The binder covers a mixed surface on phosphopantetheine adenylyltransferase from Alphaproteobacteria, an enzyme of coenzyme A biosynthesis. Strands and the helices beside them present hydrophobic side chains, with lysines, arginines and acidic residues around them. The binder, an 88-residue minibinder, lays its first helix across this surface, flanked by two more.

The target sequence: MKIGLYPGTFDPITYGHMDIISRAVKLVDKLVIGVAVNESKGPLFSVEERVEMVLQETAEFAKDAVIEAKPFNNLLIHFADQCNAHAIVRGLRAVSDFEYEFQMVAMNQKMDSSIETVFLMADPEHQAVSSRLVKEIARLDGDIDLFVPDGVSQRLYAKYGKTK

The starting binder: HIIKFPSFNSFIFQLYIEFMFYPEVVNDYYDEDNEEEDMKELNEILDQWEELAEDNFGGSKELMEEYRRIRRELIELFKAFLAWLRSQ

Modelled complex:
């Protein structure tokens, strides 16, 4: 059984995340979506809310693999071990110079590892907008329908006191 | 609870994967007033990685020195990353 781990904040999950998940489920038998707790960072959504949103919005991809969503608050390598992950899935973005530098540092290592790393890209129209930017747009009464599903959109506006 | 790595190179690769992830978290929540806390959390992550290094390679002074050199480079890269975020 091939188990993959896709870690993230998912505060909230976006179409960019869903693009990555839709591709990852075709590579594994089970995909564990790791939701970083990040309590000290002051997430907009509780970890329980984020896990719930991830499961709701990725249900359509469960035809290709078993999908689980689990919180974690330890090192990524420890969590991957706890999940018996065979691969760690990482998203590549249309990146800043520094995100590119981090990727280059990792990619330049010659590898002999029992845990694989798979880099996947979101569709181009979803790469430029992060969870942080989506939250900012929603806070300012902007339209976020291009970046998140309706279920996520409704929860975001509700966090900012909107009735609809 | 003790993870074994087949080689020093595999250990360093997994360290880099962790180091790709943490800056992603920082980017998603960036607040210039919290940079000191972000640095503290990075050092806590790297302290845990030093423990993993000791568990796997503690019998080699050379490999532990190499790990510590890499740690210093990652800290400097992260500081540059924070400065870049602040300028945005």
């Amino acid at each position: 059984m091939k188990i993959g781990l896709y870690p993230g904040t998912f505060d909230p999950i976006t179409y960019g995340h869903m693009d990555i998940i839709s591709r990852a489920v075709k590579l594994v038998d089970k995909l564990v979506i790791g939701v970083a707790v990040n309590e000290s960072k002051g997430p907009l959504f509780s970890v329980e809310e984020r896990v719930e949103m991830v499961l709701q919005e990725t249900a359509e991809f469960a035809k290709d693999a078993v999908i689980e969503a689990k919180p974690f608050n330890n090192l990524l390598i420890h969590f991957a071990d706890q999940c018996n992950a065979h691969a760690i899935v990482r998203g590549l973005r249309a990146v800043s110079d520094f995100e590119y530098e981090f990727q280059m540092v990792a990619m330049n290592q010659k590898m002999d590892s029992s845990i694989e790393t798979v880099f996947l890209m979101a569709d181009p129209e979803h790469q430029a907008v992060s969870s942080r930017l989506v939250k900012e747009i929603a806070r300012l009464d902007g339209d976020i329908d291009l970046f998140v599903p309706d279920g996520v959109s409704q929860r975001l506006y509700a966090k900012y006191g909107k009735t609809k | 609870h003790i993870i074994k790595f087949p080689s020093f190179n595999s250990f360093i690769f997994q360290l880099y994967i962790e180091f790709m992830f943490y800056p992603e978290v920082v980017n998603d929540y960036y607040d210039e007033d919290n940079e000191e806390e972000d640095m503290k959390e990075l050092n806590e992550i790297l302290d845990q990685w030093e423990e993993l290094a000791e568990d796997n390679f503690g019998g080699s002074k050379e490999l532990m020195e190499e790990y510590r050199r890499i740690r210093r480079e990652l800290i400097e890269l992260f500081k540059a990353f924070l400065a870049w975020l602040r300028s945005q």

Every structure here is computed rather than measured, as is every gain, loss or tie in binding. In each round a script edits the incumbent, the best design so far, and because edits come in pairs, an outcome belongs to the pair.

The first round makes E18→D and L77→R. In the binder's first helix, E18 lies against the target's L75 and L76 and hydrogen-bonds to the backbone of L76 and I77; the binder's L77, in the third helix, rests on the target's F98 and F102. The model says the pair leaves the interface about as strong, and the incumbent stays. The shorter D18 keeps only the backbone bond to I77, while R77 retains its aromatic neighbours and adds a salt bridge to the target's E101. Gain and loss may cancel.

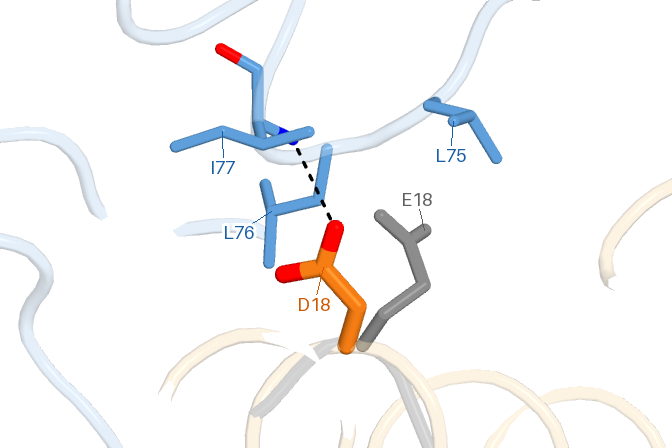
E18→D beside the target's L75, L76 and I77, with the old side chain gray, the new one orange and target residues blue. Here and below, any dashes link polar atoms that lie close in one sampled model; a bond that most other predictions lack is treated as absent in the text.

The second round makes Q14→E and F19→H in the first helix, where Q14 touches the target's I77 and F19 its F102. If these edits are made, the binder is predicted to bind far worse. No reliable pose emerges, so contacts cannot explain the result, though both edits put more polar groups against hydrophobic partners.

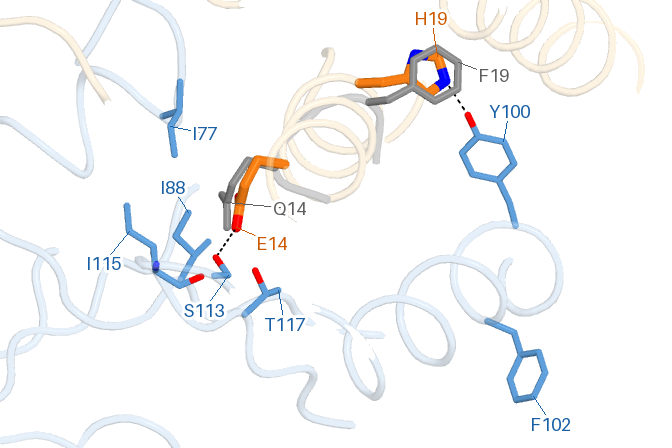
Q14→E and F19→H, with target residues including I77, Y100 and F102.

The third round pairs S10→P, in the first helix against the target's S113, with A80→L, in the third helix against its F98. This yields a binder expected to grip far less firmly than the incumbent. The model cannot place it with confidence. Proline may disturb the helix, or leucine may crowd a space that suits alanine.

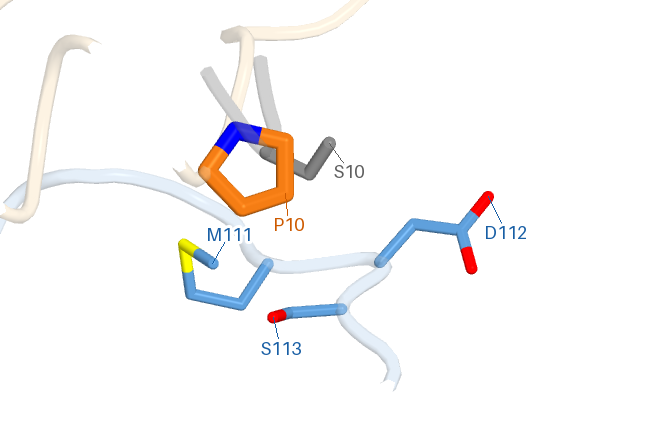
S10→P laid onto the earlier design's pose, near the target's M111, D112 and S113.

The fourth round makes S7→Y and D38→E. The binder's S7, in a loop, grazes the target's D112, and D38, in the second helix, forms a salt bridge with its K41. Predicted binding drops steeply. Again there is no dependable pose, leaving it open whether the bulky ring or the longer acid is responsible.

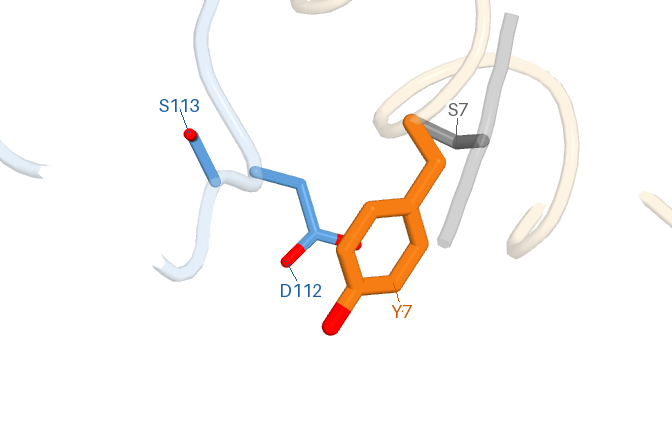
S7→Y laid onto the earlier design's pose, near the target's D112 and S113.

The fifth round makes L52→Y and A80→E. From the second helix, L52 just reaches the target's L75, I77 and H78, while A80 sits against its F98. The variant is thought to be less able to bind. Y52 settles on L75, E80 stays on F98, and the binder's I3 loses the target's D81. A carboxylate pressed against a phenyl ring is a plausible cost.

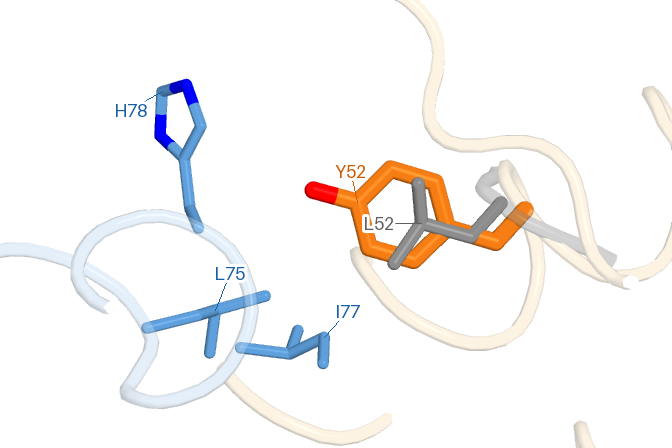
L52→Y beside the target's L75, I77 and H78.

The sixth round makes N27→Q and Y30→D. Late in the first helix, N27 has a backbone hydrogen bond with the target's R132, which Y30 brushes from the following loop. Compared with the incumbent, the pair produces looser predicted binding. D30 gains a salt bridge to R132, but Q27 loses the hydrogen bond and only skims the target. An exposed ion pair, which competes with water, may be poor compensation.

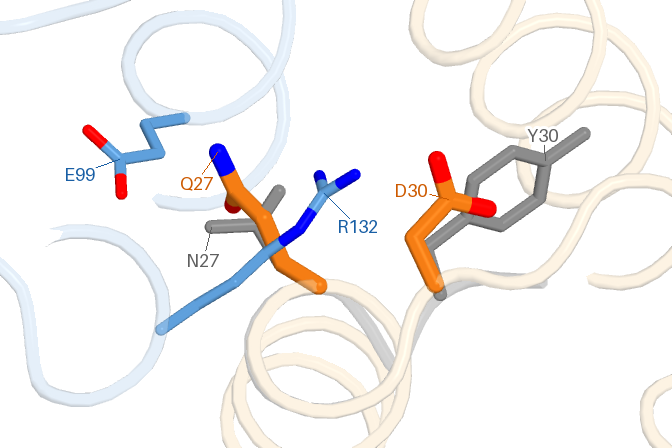
N27→Q and Y30→D near the target's E99 and R132.

The seventh round makes P23→M and N27→E in the first helix. P23 touches the target's F102, and N27 has its backbone bond to R132. The model says the pair strengthens the interface, and the variant becomes the incumbent, carrying both edits forward. M23 keeps the F102 contact, which the binder's Y16 and L74 now share. E27 trades its old bond for a salt bridge with the target's R93, despite the like charge of E99 nearby. Removing a proline probably regularizes the helix, and the new ion pair may also help.

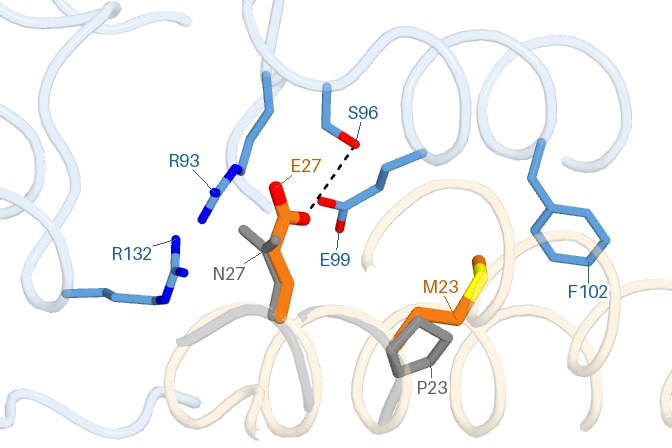
P23→M and N27→E among the target's R93, E99, F102 and R132.

The eighth round makes E18→K and E27→L, at the binder's acids that meet the target's L76–I77 backbone and its R93. With these edits, the binder is expected to bind far worse. K18 scarcely reaches L75 and L76, and L27 exchanges the salt bridge for contact with the target's V95. L76 and I77 begin a target helix, where free backbone NH groups welcome a carboxylate; lysine cannot accept their hydrogen bonds, a likely part of the loss.

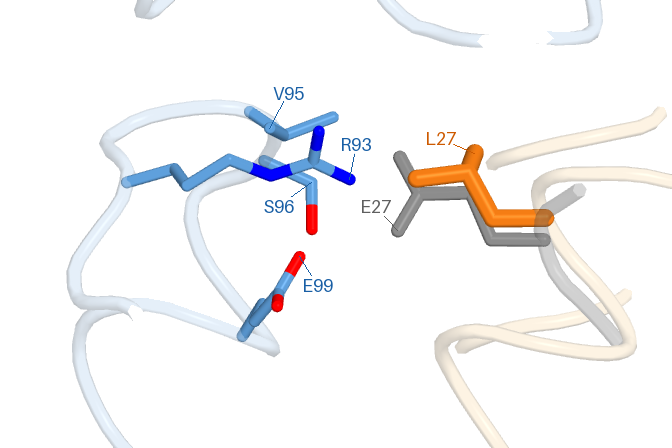
E27→L near the target's R93, V95, S96 and E99.

The ninth round makes F13→Y and E18→M. In the first helix, F13 lies on the target's A106, Q109, K110 and T117, and E18 caps the start of the target helix. The resulting binder is predicted to grip far less firmly. Y13 still finds partners in Q109, M111 and T117, but M18 makes no lasting contact. Methionine has glutamate's reach without its oxygens, which suggests that length alone is not enough here.

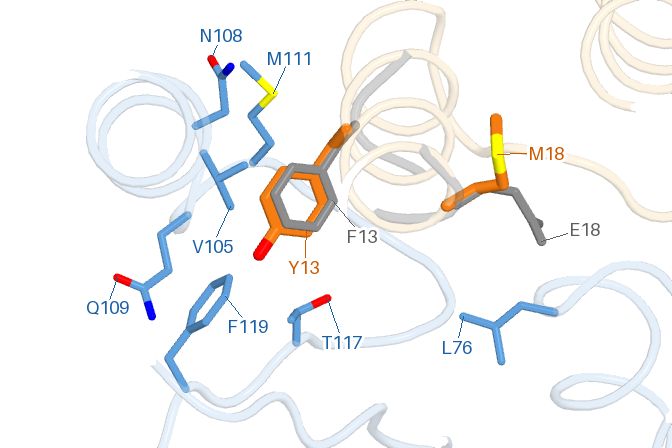
F13→Y and E18→M, with target residues including L76, Q109, M111 and T117.

The tenth round makes F5→D and E24→Y. The binder's F5, in the opening loop, covers the target's I77, and E24, in the first helix, pairs with its R90. Computed binding goes down. D5 falls out of contact, and the binder's I3 loses the target's H78 and D81. Y24 meets the target's G8, T9 and R93 and hydrogen-bonds to H17, but these gains apparently do not repay a lost hydrophobic contact and salt bridge.

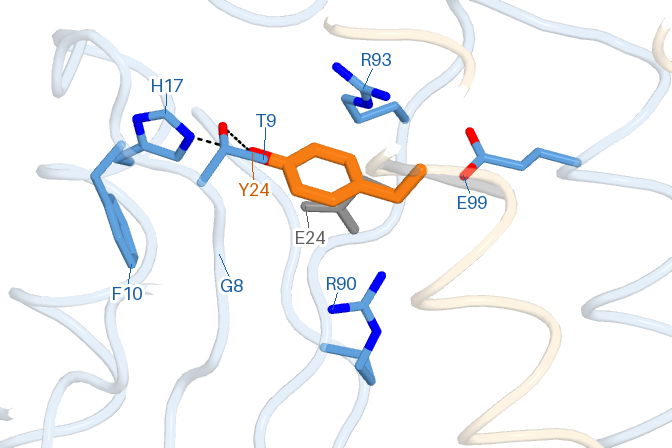
E24→Y among target residues including G8, T9, H17, R90 and R93.

The eleventh round makes E18→Q and M20→K. E18 holds the target's L76–I77 backbone, while M20, in the same helix, nestles against its F102, Q103 and F119. The model leaves this variant less able to bind. Neutral Q18 keeps only the bond to L76. K20 still touches F102 and pairs with the target's E99, but gives up F119 and approaches the positive R90. Weaker capping and a charge in a largely hydrophobic site could both contribute.

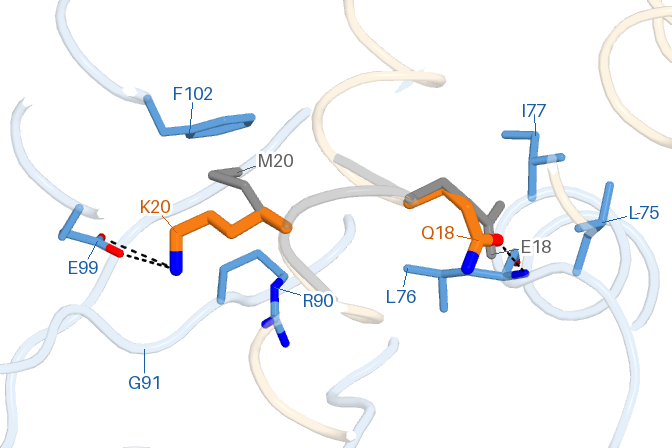
M20→K and E18→Q, with target residues including L76, I77, R90, E99 and F102.

The twelfth round makes E18→R and L52→V, changing the binder's capping glutamate and the leucine that lightly touches the target's L75, I77 and H78. Against the incumbent, the pair produces much looser binding in the prediction. R18 leans on L75 without the backbone bonds, V52 stays peripheral, and the binder's F21 and I45 lose the target's L76 and L75, respectively. Like lysine, arginine offers donors where acceptors seem to be needed.

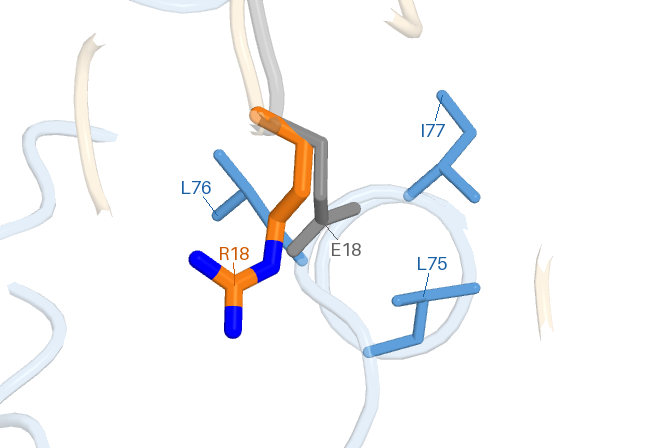
E18→R beside the target's L75, L76 and I77.

The thirteenth round makes Y30→W and E41→A. The binder's Y30 grazes the target's R132, and E41, in the second helix, bonds to its S40 and K41. The model says the interface is about as strong as before, so neither edit is kept. W30 lies against R132 and adds a backbone hydrogen bond, while A41 loses contact. The changes may offset each other, or both may matter little.

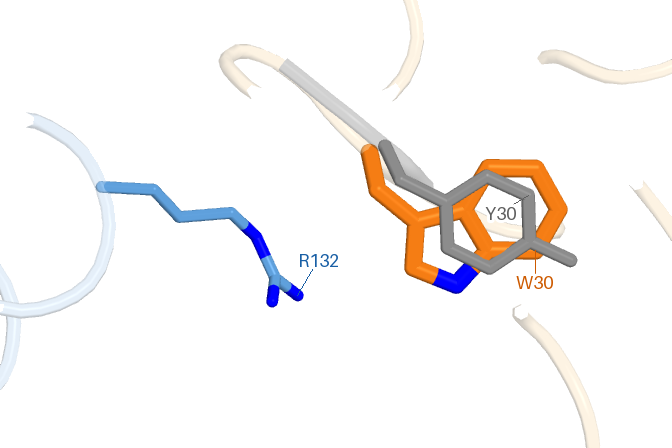
Y30→W beside the target's R132.

The fourteenth round makes F11→L and F81→Y. F11, in the first helix, has no persistent target contact, and F81, in the third, rests on the target's F98. If these edits are made, the binder is predicted to bind about equally well, and the incumbent stands. L11 remains out of contact. Y81 preserves the ring packing and hydrogen-bonds to the target's E99, perhaps gaining little over a bond to water.

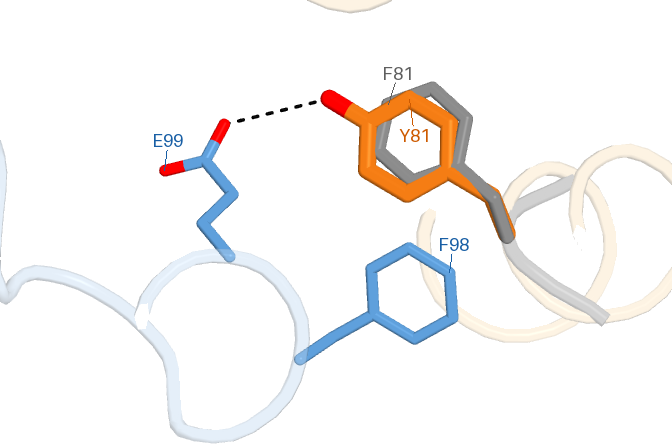
F81→Y beside the target's F98 and E99.

The fifteenth round makes F13→W and Y16→R in the first helix. F13 lies on the target's A106, Q109, K110 and T117, and Y16 on its F102, A106 and Q109. This yields a binder expected to grip more firmly, and both edits pass into the new incumbent. W13 fits among the target's M104, M107, N108, M111, T117 and F119 and hydrogen-bonds to T117. R16 lies on M104, while the binder's M23, L74 and L77 leave F102, suggesting a local rearrangement. The larger indole probably fills this site better, though its share cannot be separated from the arginine's.

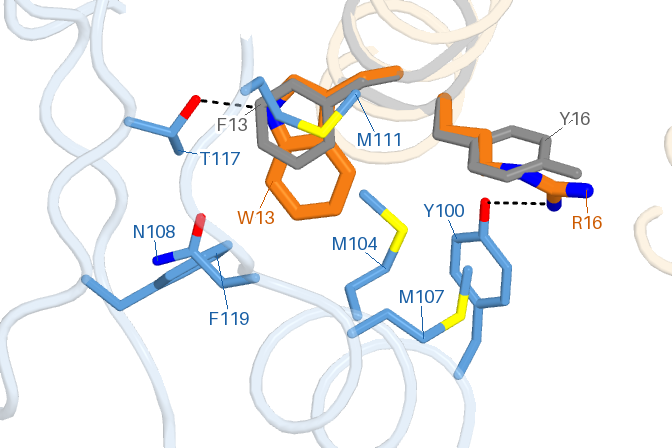
F13→W and Y16→R among target residues including M104, M107, N108, T117 and F119.

That variant is the best overall. It carries F13→W, Y16→R, P23→M and N27→E, has a confidently modelled interface, and is predicted to bind far better than the start.

The final binder: HIIKFPSFNSFIWQLRIEFMFYMEVVEDYYDEDNEEEDMKELNEILDQWEELAEDNFGGSKELMEEYRRIRRELIELFKAFLAWLRSQ

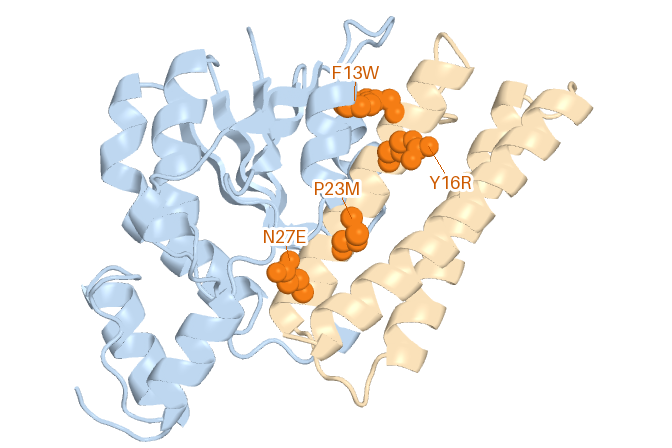
The final complex, with the target pale blue, the binder pale orange and the side chains that differ from the start as orange spheres.

The predictions favor a first helix that combines hydrophobic packing with well-placed acids. On the binder, that means tryptophan at 13, together with arginine at 16, against the target's M104 region, methionine at 20 against its F119, and methionine at 23 beside its F98 and Y100. Position 18 appears to need a carboxylate for the target's L76–I77 backbone, and glutamates at 24 and 27 meet its R90 and R93. The binder's F21 and Y29, never edited, fill out the interface around the target's P7–D11 stretch, while F5 and the second helix cover its L75 and I77, and the third helix covers its F98.

The predictions discourage basic or nonpolar side chains at binder position 18 and, less certainly, charges at 5, 14 and 20 or enlargement of A80, all tested only alongside another edit. They also caution against treating a new salt bridge or hydrogen bond as a gain until what it displaces has been weighed.